Designing a minibinder against a hydrogenase maturation protease

An asparagine set among exposed leucines lies at the heart of this site on a hydrogenase maturation protease from Thermoproteaceae. A helical minibinder of 69 residues faces it with its second and third helices. All structures here are computed, and every reported effect rests on a prediction of the interface, not on a measurement.

Target sequence: MGDMAVGLRVGELLNNVINDDRIKLIDVSMDALSAVDLINRENPDVVILIGAKRRSRPKGTIEILKPDLNPPSNPLEANDLLRPSLDGRVCITDVPNGIRVLGTTAREIWLVECEPPYDEPYIGLSEEGERCAQRMMHEVLDLIRKYIDT

Starting binder: NFFYEPMKKLLPKIKDEETREKIKENFEKLYERYDRELEEKGYDPKEAERYYSIAKKYADKLEELVKKQ

Predicted starting complex, target first:
């Protein structure tokens, strides 16, 4: 797991700071279909997905992205979008693929990603990973302010 | 096992054998995962209903896409 657990740490940090009933923090460490079901039950206007993703960026890079949400055009395409999350490993990008298949009421979806500094399966978050989580928390809070403060 | 009902309704509507087998494989993986998770939760009826609802929504979406082909 290692620094791939940064999304959960960001969730912990946000939970300590946010006291606003309009904001729901959801752990989506599950298959894409279950994750989208949990999200849609809240009838959100905006979804912010937070986690680690390897994209060959410098270690610790933080990016804020808009995912591809084009729906599948045929049953095989939908099937293929969901297959990776069913094979055991859950990645933050599996949730947008689930949304492509099942849809959502949300008008905007964001990805807040970190390139994991260290990806060692037996240790928790490194010092560099914790620093990423702190910075990601601030990026998420800045995004939230766009929707709540005006 | 009532989890299989959405798949059983959908599969006959898919004429291409290769596509049918790939979709069947995904449903089988989904059911295996959900059965394992339910066992860990003591077969909670509320969780069972949630998993069935998810499988049904997925099957319904696939059926919709089949009709558009």
């Amino acid at each position: 797991m290692g620094d791939m657990a940064v999304g959960l740490r960001v969730g912990e940090l946000l939970n300590n700071v946010i006291n606003d009933d309009r904001i729901k923090l959801i752990d989506v460490s599950m298959d894409a279909l279950s994750a989208v079901d949990l999200i849609n039950r809240e009838n959100p206007d905006v979804v912010i997905l937070i986690g680690a993703k390897r994209r060959s960026r410098p270690k610790g890079t933080i990016e804020i992205l808009k995912p591809d949400l084009n729906p599948p055009s045929n049953p095989l395409e939908a099937n293929d979008l969901l297959r990776p999350s069913l094979d055991g490993r859950v990645c933050i990008t599996d949730v947008p693929n689930g949304i492509r298949v099942l849809g959502t009421t949300a008008r905007e979806i964001w990805l807040v990603e970190c390139e994991p500094p260290y990806d060692e399966p037996y240790i928790g978050l490194s010092e560099e990973g914790e620093r990423c989580a702190q910075r990601m928390m601030h990026e998420v809070l800045d995004l939230i302010r766009k929707y709540i403060d005006t | 096992n009532f989890f299989y009902e959405p798949m059983k309704k959908l599969l006959p509507k898919i004429k291409d054998e290769e596509t049918r087998e790939k979709i069947k494989e995904n449903f089988e993986k989904l059911y295996e995962r959900y059965d394992r998770e339910l066992e860990e939760k003591g077969y909670d009826p509320k969780e069972a209903e949630r998993y069935y609802s998810i499988a049904k929504k997925y099957a319904d979406k696939l059926e919709e896409l089949v009709k558009k082909q």

Each variant is built from, and compared with, the best design so far, called the reference. Mutations are always in the binder.

1. Ile23 rests on the target's Asn79, and Leu62 on its Pro75. Tyr34 hydrogen-bonds to target Asp31 and Ser34, while Tyr58 covers target Leu33, Leu82 and Val101 and hydrogen-bonds to Asn79. Is Ile23→Ser/Tyr34→Leu/Tyr58→Phe/Leu62→Val a good idea or a bad idea for binding? A bad idea: predicted binding drops sharply, and no reliable pose emerges. Removing both tyrosine hydroxyls while shrinking two nonpolar side chains probably costs too much, though no single mutation can be blamed.

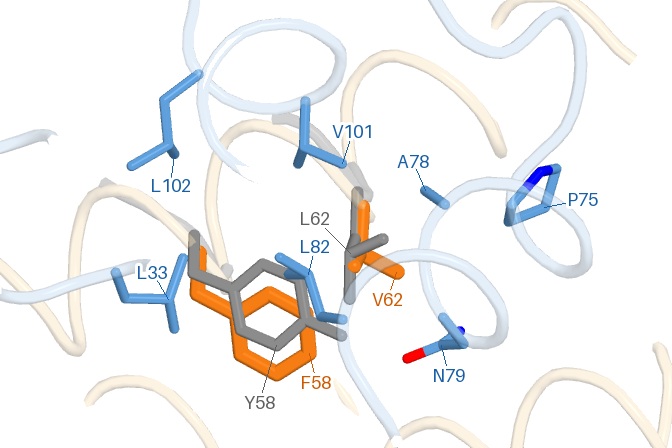
Tyr58→Phe/Leu62→Val near target Leu33, Pro75, Asn79 and Leu82, with old side chains gray, new ones orange and target residues blue. Each close-up shows one of several predicted models, with close polar atoms joined by dashes; the description keeps to bonds found in a majority of the models.

2. Lys22 touches target Leu76 and Asn79, Arg33 touches target Asp31, Arg50 pairs with target Asp37, and Leu65 lies against target Pro72, Asn74 and Pro75. Would you agree that Lys22→Glu/Arg33→Trp/Arg50→Tyr/Leu65→Phe binds better than the reference? Disagree; it is predicted to bind worse. Its placement is too uncertain to read contacts from, but three added aromatic rings may be hard to accommodate.

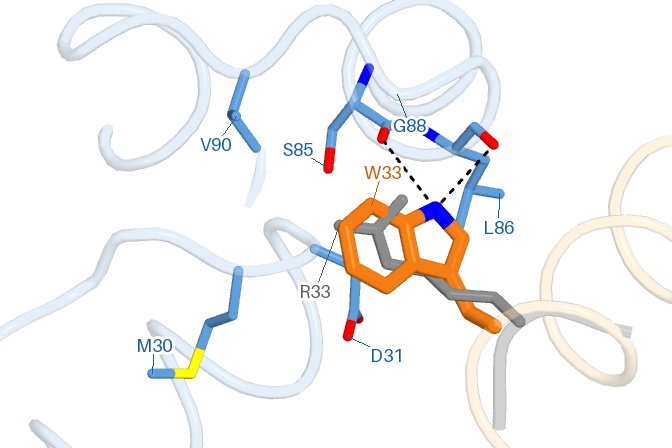
Arg33→Trp near target Met30, Asp31 and Leu86.

3. Lys29 forms a salt bridge with target Asp87, Leu30 sits against target Leu33 and Leu86, and Tyr58 spans target Leu33, Asn79, Leu82 and Val101. Does Lys29→Leu/Leu30→Ser/Tyr58→Phe leave binding unchanged? No, computed binding falls steeply, with no dependable pose. A charge pair, a nonpolar contact and a hydroxyl are given up together, and any of them could matter.

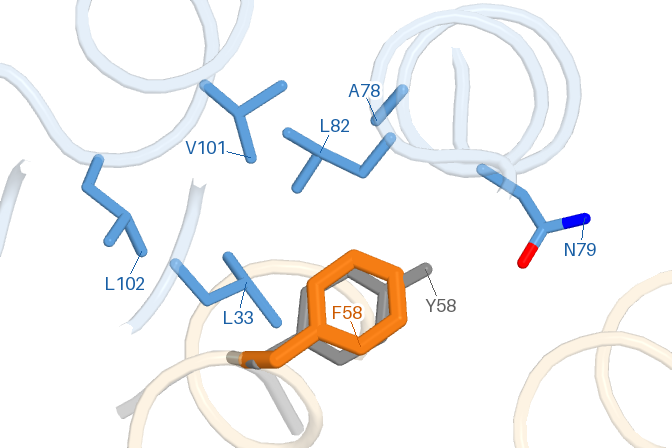
Tyr58→Phe among target Leu33, Asn79, Leu82 and Val101.

4. Ile54 nestles against target Leu33, Ser34 and Asp37, Lys57 pairs with that same aspartate, and Leu62 meets target Pro75. What verdict would you give Ile54→Tyr/Lys57→Val/Leu62→Val? Unfavorable; modelled binding goes down. Tyr54 hydrogen-bonds to Asp37 but leaves Leu33, and the valines only graze target Leu102 and Pro75. Binder Arg33 gains contacts, but Lys29, Leu30 and Tyr34 each lose one, suggesting a shift to a poorer fit.

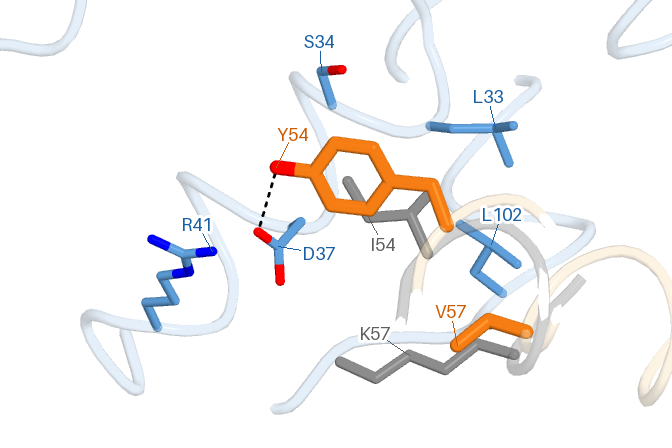
Ile54→Tyr/Lys57→Val near target Leu33, Ser34, Asp37 and Leu102.

5. Lys29 pairs with target Asp87, Tyr34 bonds to target Asp31 and Ser34, and Ile54 touches target Leu33, Ser34 and Asp37. How does Lys29→Ala/Tyr34→Phe/Ile54→Leu alter the interaction? The predicted interaction is diminished. Ala29 only brushes target Leu86, Phe34 has no hydroxyl to bond with, and Leu54 misses Leu33. The polar losses and the altered packing may all contribute.

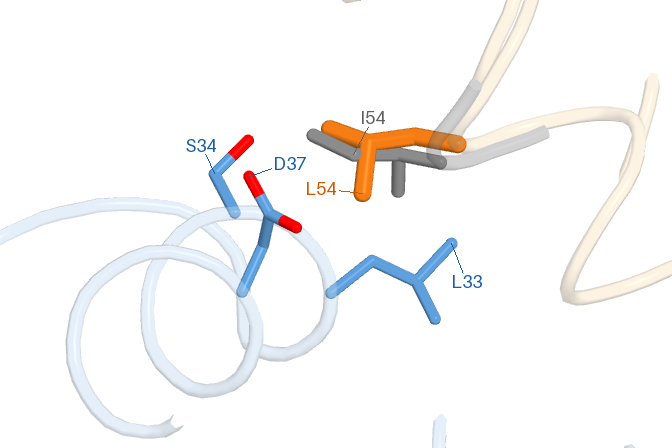
Ile54→Leu beside target Leu33, Ser34 and Asp37.

6. Arg33 touches target Asp31, and Arg50 pairs with target Asp37 while lying near the like-charged Arg41. Ile54 sits on target Leu33, Ser34 and Asp37, and Lys61 on target Val101. Is Arg33→Lys/Arg50→Lys/Ile54→Val/Lys61→Arg a good idea or a bad one? Neither, really: predicted binding holds steady, and the reference stays. Lys33 and Val54 keep the old partners, and Arg61 adds a hydrogen bond to Val101's backbone. Lys50 loses both the salt bridge and the repulsion, which may roughly cancel.

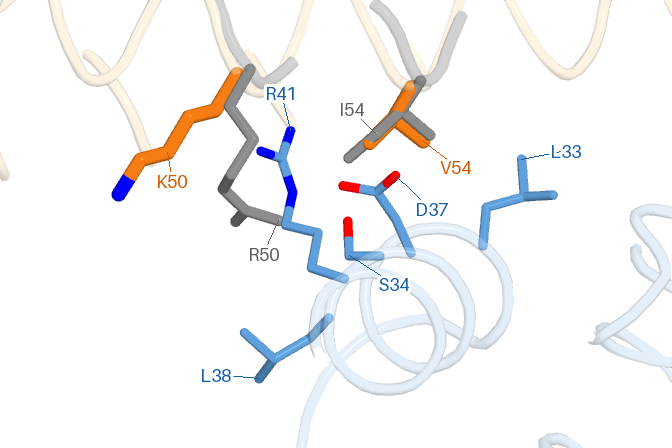
Ile54→Val/Arg50→Lys near target Leu33, Ser34, Asp37 and Arg41.

7. Asn26 hydrogen-bonds to both the backbone and side chain of target Asn79. Lys22 touches target Leu76 and Asn79, Arg50 pairs with target Asp37, and Leu65 lies by target Pro75. Would you agree that Lys22→Met/Asn26→Leu/Arg50→Phe/Leu65→Lys outperforms the reference? Disagree; it is expected to bind far worse, and it finds no trustworthy pose. Leucine cannot reproduce the amide's hydrogen bonds, a plausible cause, though the other three mutations share the suspicion.

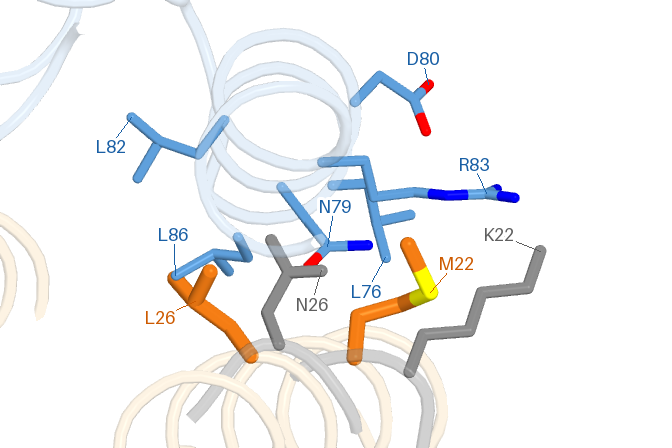
Asn26→Leu/Lys22→Met near target Leu76, Asn79, Arg83 and Leu86.

8. Ile23 meets target Asn79, Leu30 meets target Leu33 and Leu86, and Arg50 meets target Asp37 and Arg41. Is binding unchanged by Ile23→Leu/Leu30→Lys/Arg50→Lys? No, predicted binding plunges and the pose becomes uncertain. Lys50 was tolerated in variant 6, which points toward the other two mutations. A charge placed between two target leucines is a likely culprit, but the new shape at position 23 could also hurt.

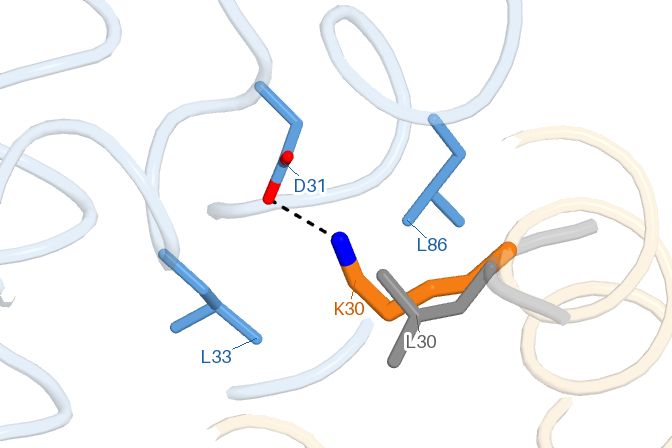
Leu30→Lys near target Asp31, Leu33 and Leu86.

9. Lys22 touches target Leu76 and Asn79, Lys29 pairs with target Asp87, Arg33 touches target Asp31, and Ile54 lies on target Leu33, Ser34 and Asp37. What is your verdict on Lys22→Ala/Lys29→Glu/Arg33→Leu/Ile54→Thr? Unfavorable; computed binding declines. Several binder residues, including the new leucine, reach target Met30, and Thr54 hydrogen-bonds to Asp37. However, Ala22 leaves Leu76, and binder positions 29 and 50 lose their salt bridges, which perhaps outweighs the gains.

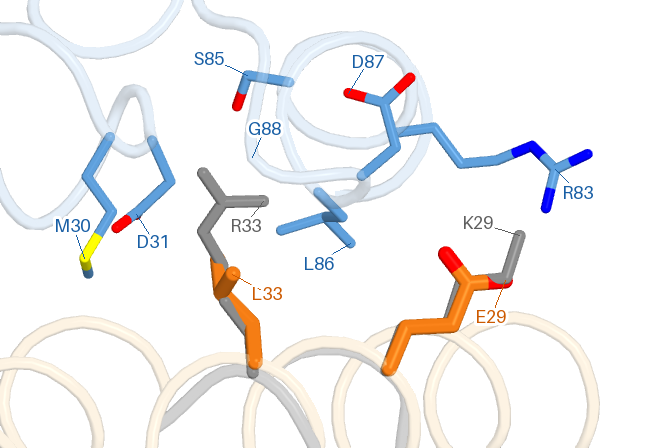
Arg33→Leu/Lys29→Glu near target Met30, Asp31, Leu86 and Asp87.

10. Gln69, the binder's last residue, leans on target Asn74 and Pro75. How does Gln69→Glu alter the interaction? It leaves the predicted interaction essentially unaltered and is not carried forward. Glutamate has nearly the same shape and touches the same residues, and its charge can probably stay in water at this edge.

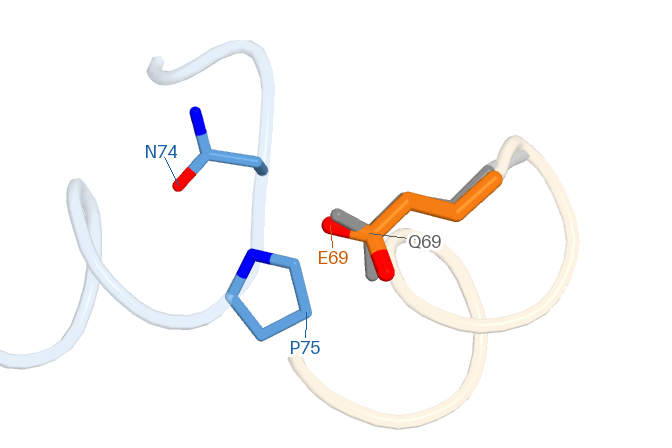
Gln69→Glu beside target Asn74 and Pro75.

11. Ile23 presses against target Asn79. Is Ile23→Glu a good idea or a bad idea? A bad idea; modelled binding collapses, leaving no credible pose. Here one mutation is responsible. The position probably needs a snug nonpolar side chain, and a carboxylate would have to shed water with no positive partner to compensate.

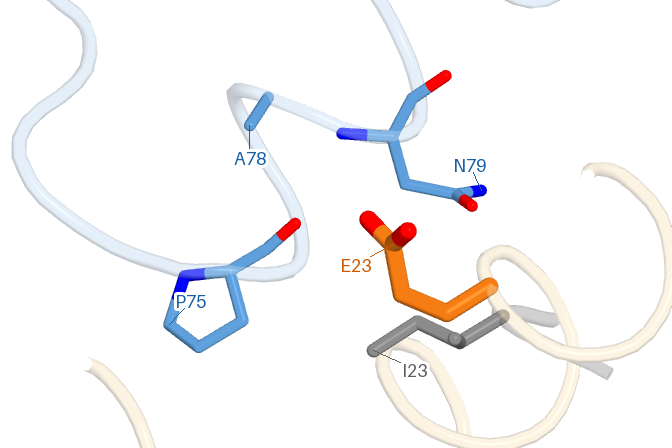
Ile23→Glu laid onto the reference's pose, near target Pro75, Ala78 and Asn79.

12. Thr19, on the second helix, makes no lasting contact with the target. Would you agree that Thr19→Met binds better than the reference? Agree, it is predicted to bind better, and it becomes the new reference. Methionine reaches target Pro75 and Leu76. Its longer, flexible side chain likely covers nonpolar surface that threonine leaves exposed.

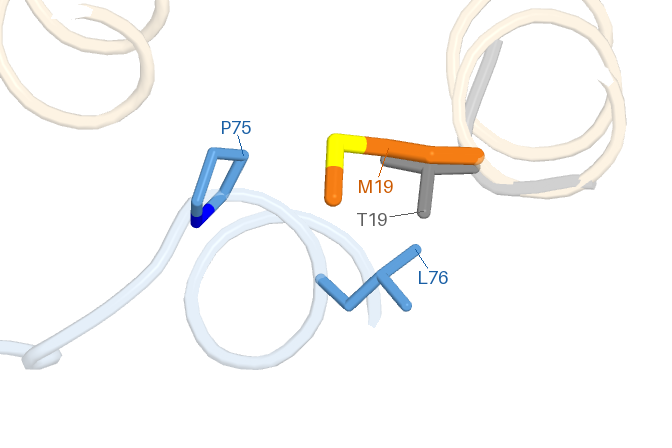
Thr19→Met beside target Pro75 and Leu76.

13. Tyr58 lies on target Leu33, Leu82 and Val101, Lys61 also touches Val101, and Leu62 and Val66 meet target Pro75. Does Tyr58→Trp/Lys61→Tyr/Leu62→Tyr/Val66→Thr leave binding unchanged? No, expected binding goes far down, and the binder cannot be placed with confidence. Three bulkier side chains on one helix face may overcrowd an already close fit.

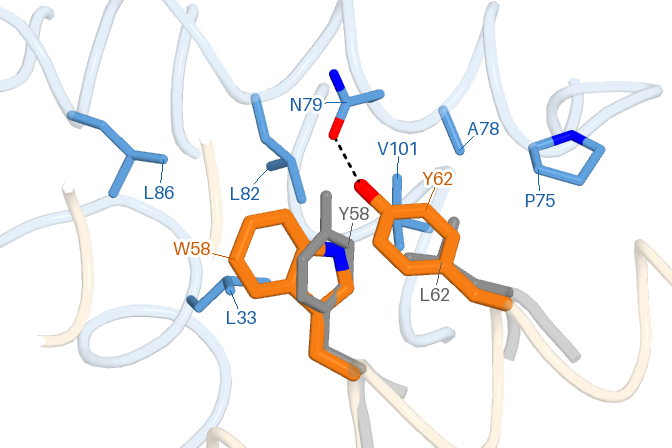
Tyr58→Trp/Leu62→Tyr near target Leu33, Pro75, Leu82 and Val101.

14. Lys22 touches target Leu76 and Asn79. Arg33 touches target Asp31 and, in the current reference, hydrogen-bonds to the backbone of target Ser85. Glu32 and Ala48 have no regular partner on the target. What verdict would you give Lys22→Glu/Glu32→Lys/Arg33→Ile/Ala48→Arg? Favorable; predicted binding goes up, and all four mutations enter the reference. Glu22 adds a salt bridge to target Arg83, Ile33 settles on target Leu86, and Lys32 and Arg48 stay clear. Binder Tyr34 loses its bond to target Ser34 but touches Met30. The new contacts may explain the gain, yet Glu22 also appeared in variant 2, so it guarantees nothing.

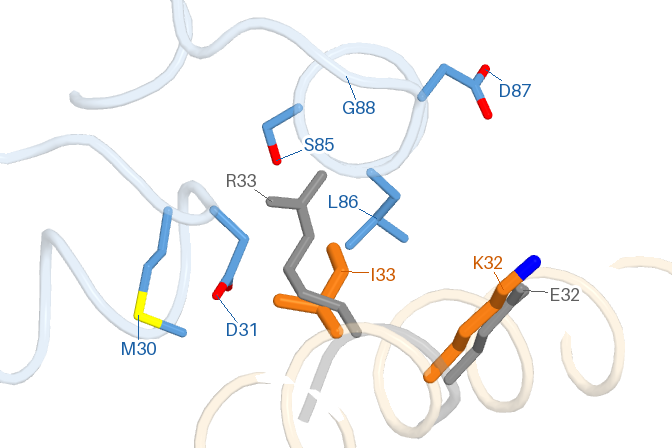
Arg33→Ile/Glu32→Lys near target Met30, Asp31, Ser85 and Leu86.

15. Glu22 touches target Leu76 and Asn79 and pairs with Arg83, Lys24 makes no stable target contact, and Glu37 touches target Met30. How does Glu22→Val/Lys24→Arg/Glu37→Asn alter the interaction? The computed interaction is enhanced, making this the reference. Val22 keeps only the Leu76 contact, while Arg24 and Asn37 hold no partner. Binder Tyr34 regains its bond to target Ser34, though Tyr58 loses one to Asn79. The contacts offer no clear explanation, but removing two acids may suit this aspartate-rich site.

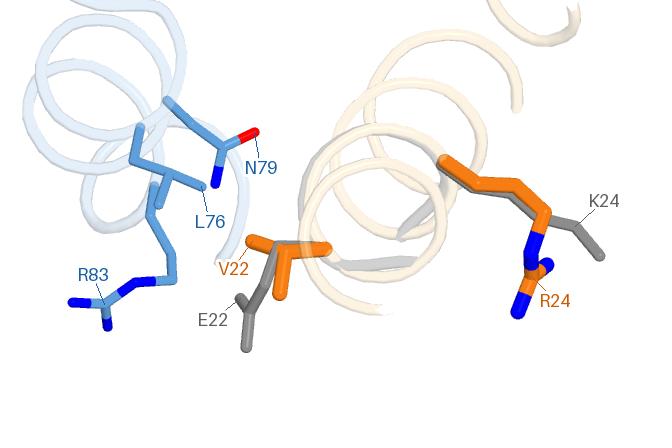
Glu22→Val/Lys24→Arg near target Leu76, Asn79 and Arg83.

16. Lys8 lies on the first helix, without a target contact. Is Lys8→Asp a good idea or a bad one? Neither; predicted binding stays level, and the reference is kept. Aspartate makes no contact either, so the charge reversal is probably too remote to matter.

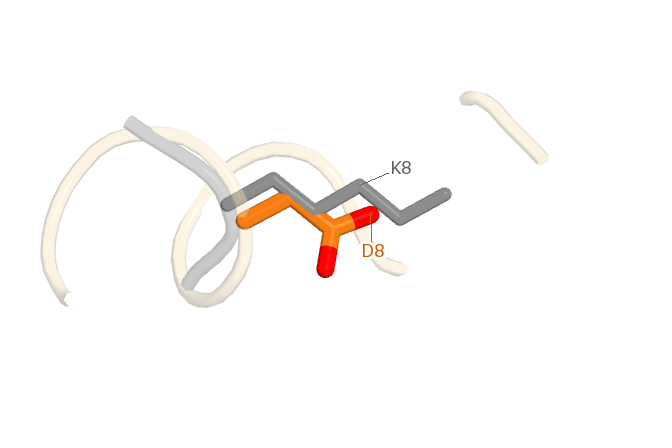
Lys8→Asp, with no target residue close enough to draw.

17. Phe3, Lys8, Tyr31 and Tyr43 of the binder all lack a steady hold on the target. Would you agree that Phe3→Leu/Lys8→Asp/Tyr31→Ile/Tyr43→Asn is the better binder? Disagree; it is modelled to bind worse. The replacements make no contacts either, but binder Asn26 slips off target Leu86. Since Asp8 alone was neutral, losing three aromatic side chains may disturb the binder's own fold.

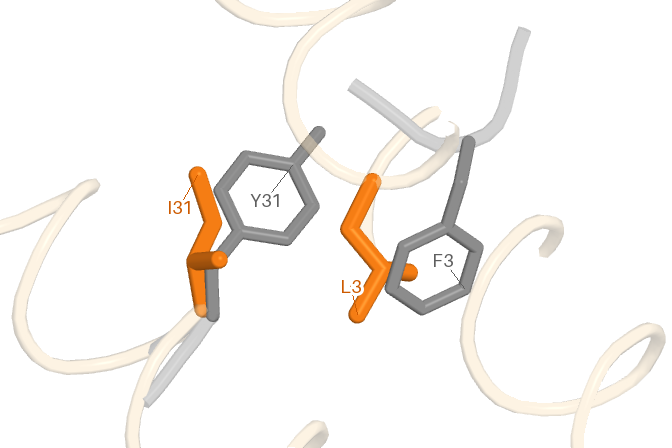
Phe3→Leu/Tyr31→Ile, with no target residue close enough to draw.

18. Tyr34 lies against target Asp31 and hydrogen-bonds to it and to target Ser34. Does Tyr34→His leave binding unchanged? No, predicted binding falls sharply. Histidine keeps the Ser34 bond but loses Asp31, and contacts shift elsewhere. Together with the phenylalanine and leucine variants, this suggests that the position needs tyrosine's reach as well as its hydroxyl.

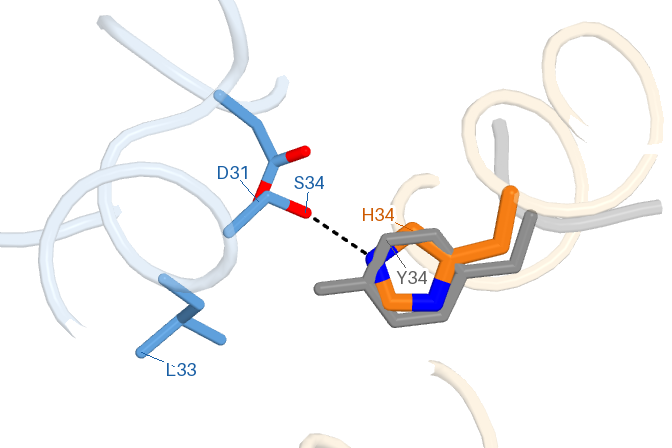
Tyr34→His near target Asp31, Leu33 and Ser34.

The best design overall is variant 15, which carries Thr19→Met/Lys22→Val/Lys24→Arg/Glu32→Lys/Arg33→Ile/Glu37→Asn/Ala48→Arg. It is predicted to bind far better than the starting design, and its modelled interface is confident.

Final binder: NFFYEPMKKLLPKIKDEEMREVIRENFEKLYKIYDRNLEEKGYDPKERERYYSIAKKYADKLEELVKKQ

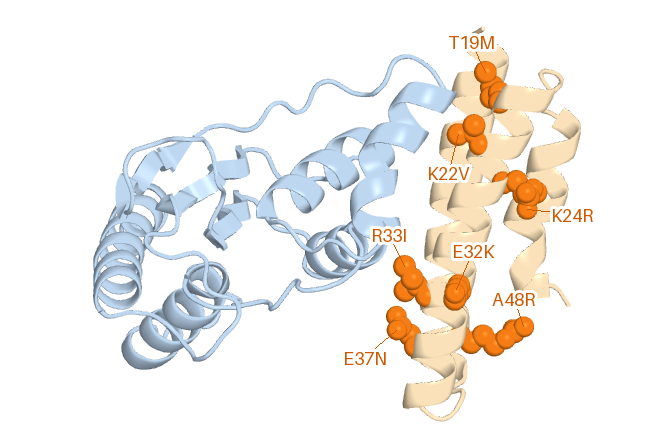
The final complex, with the target pale blue, the binder pale orange and side chains that differ from the start shown as orange spheres.

The predictions favor a binder that covers this target's nonpolar patches with well-fitted side chains. Binder Met19, Val22, Leu62, Leu65 and Val66 cover target Pro75 and Leu76, and Ile23 rests on target Asn79. Binder Leu30, Ile33, Ile54 and Tyr58 cover target Leu33, Leu82, Leu86 and Val101, with valine also tolerated at position 54. Around this packing, the favored designs keep precise polar partners: binder Asn26 for target Asn79, Tyr34 for target Asp31 and Ser34, Lys29 for target Asp87, and Lys57 for target Asp37.

Single mutations give the firmest evidence, supporting methionine at binder position 19 and warning against glutamate at 23 and histidine at 34. Combined mutations argue more tentatively against polar residues at 30, extra bulk along the third helix, and stripping aromatics from the binder's body. Charge changes at positions 8 and 69 make little predicted difference.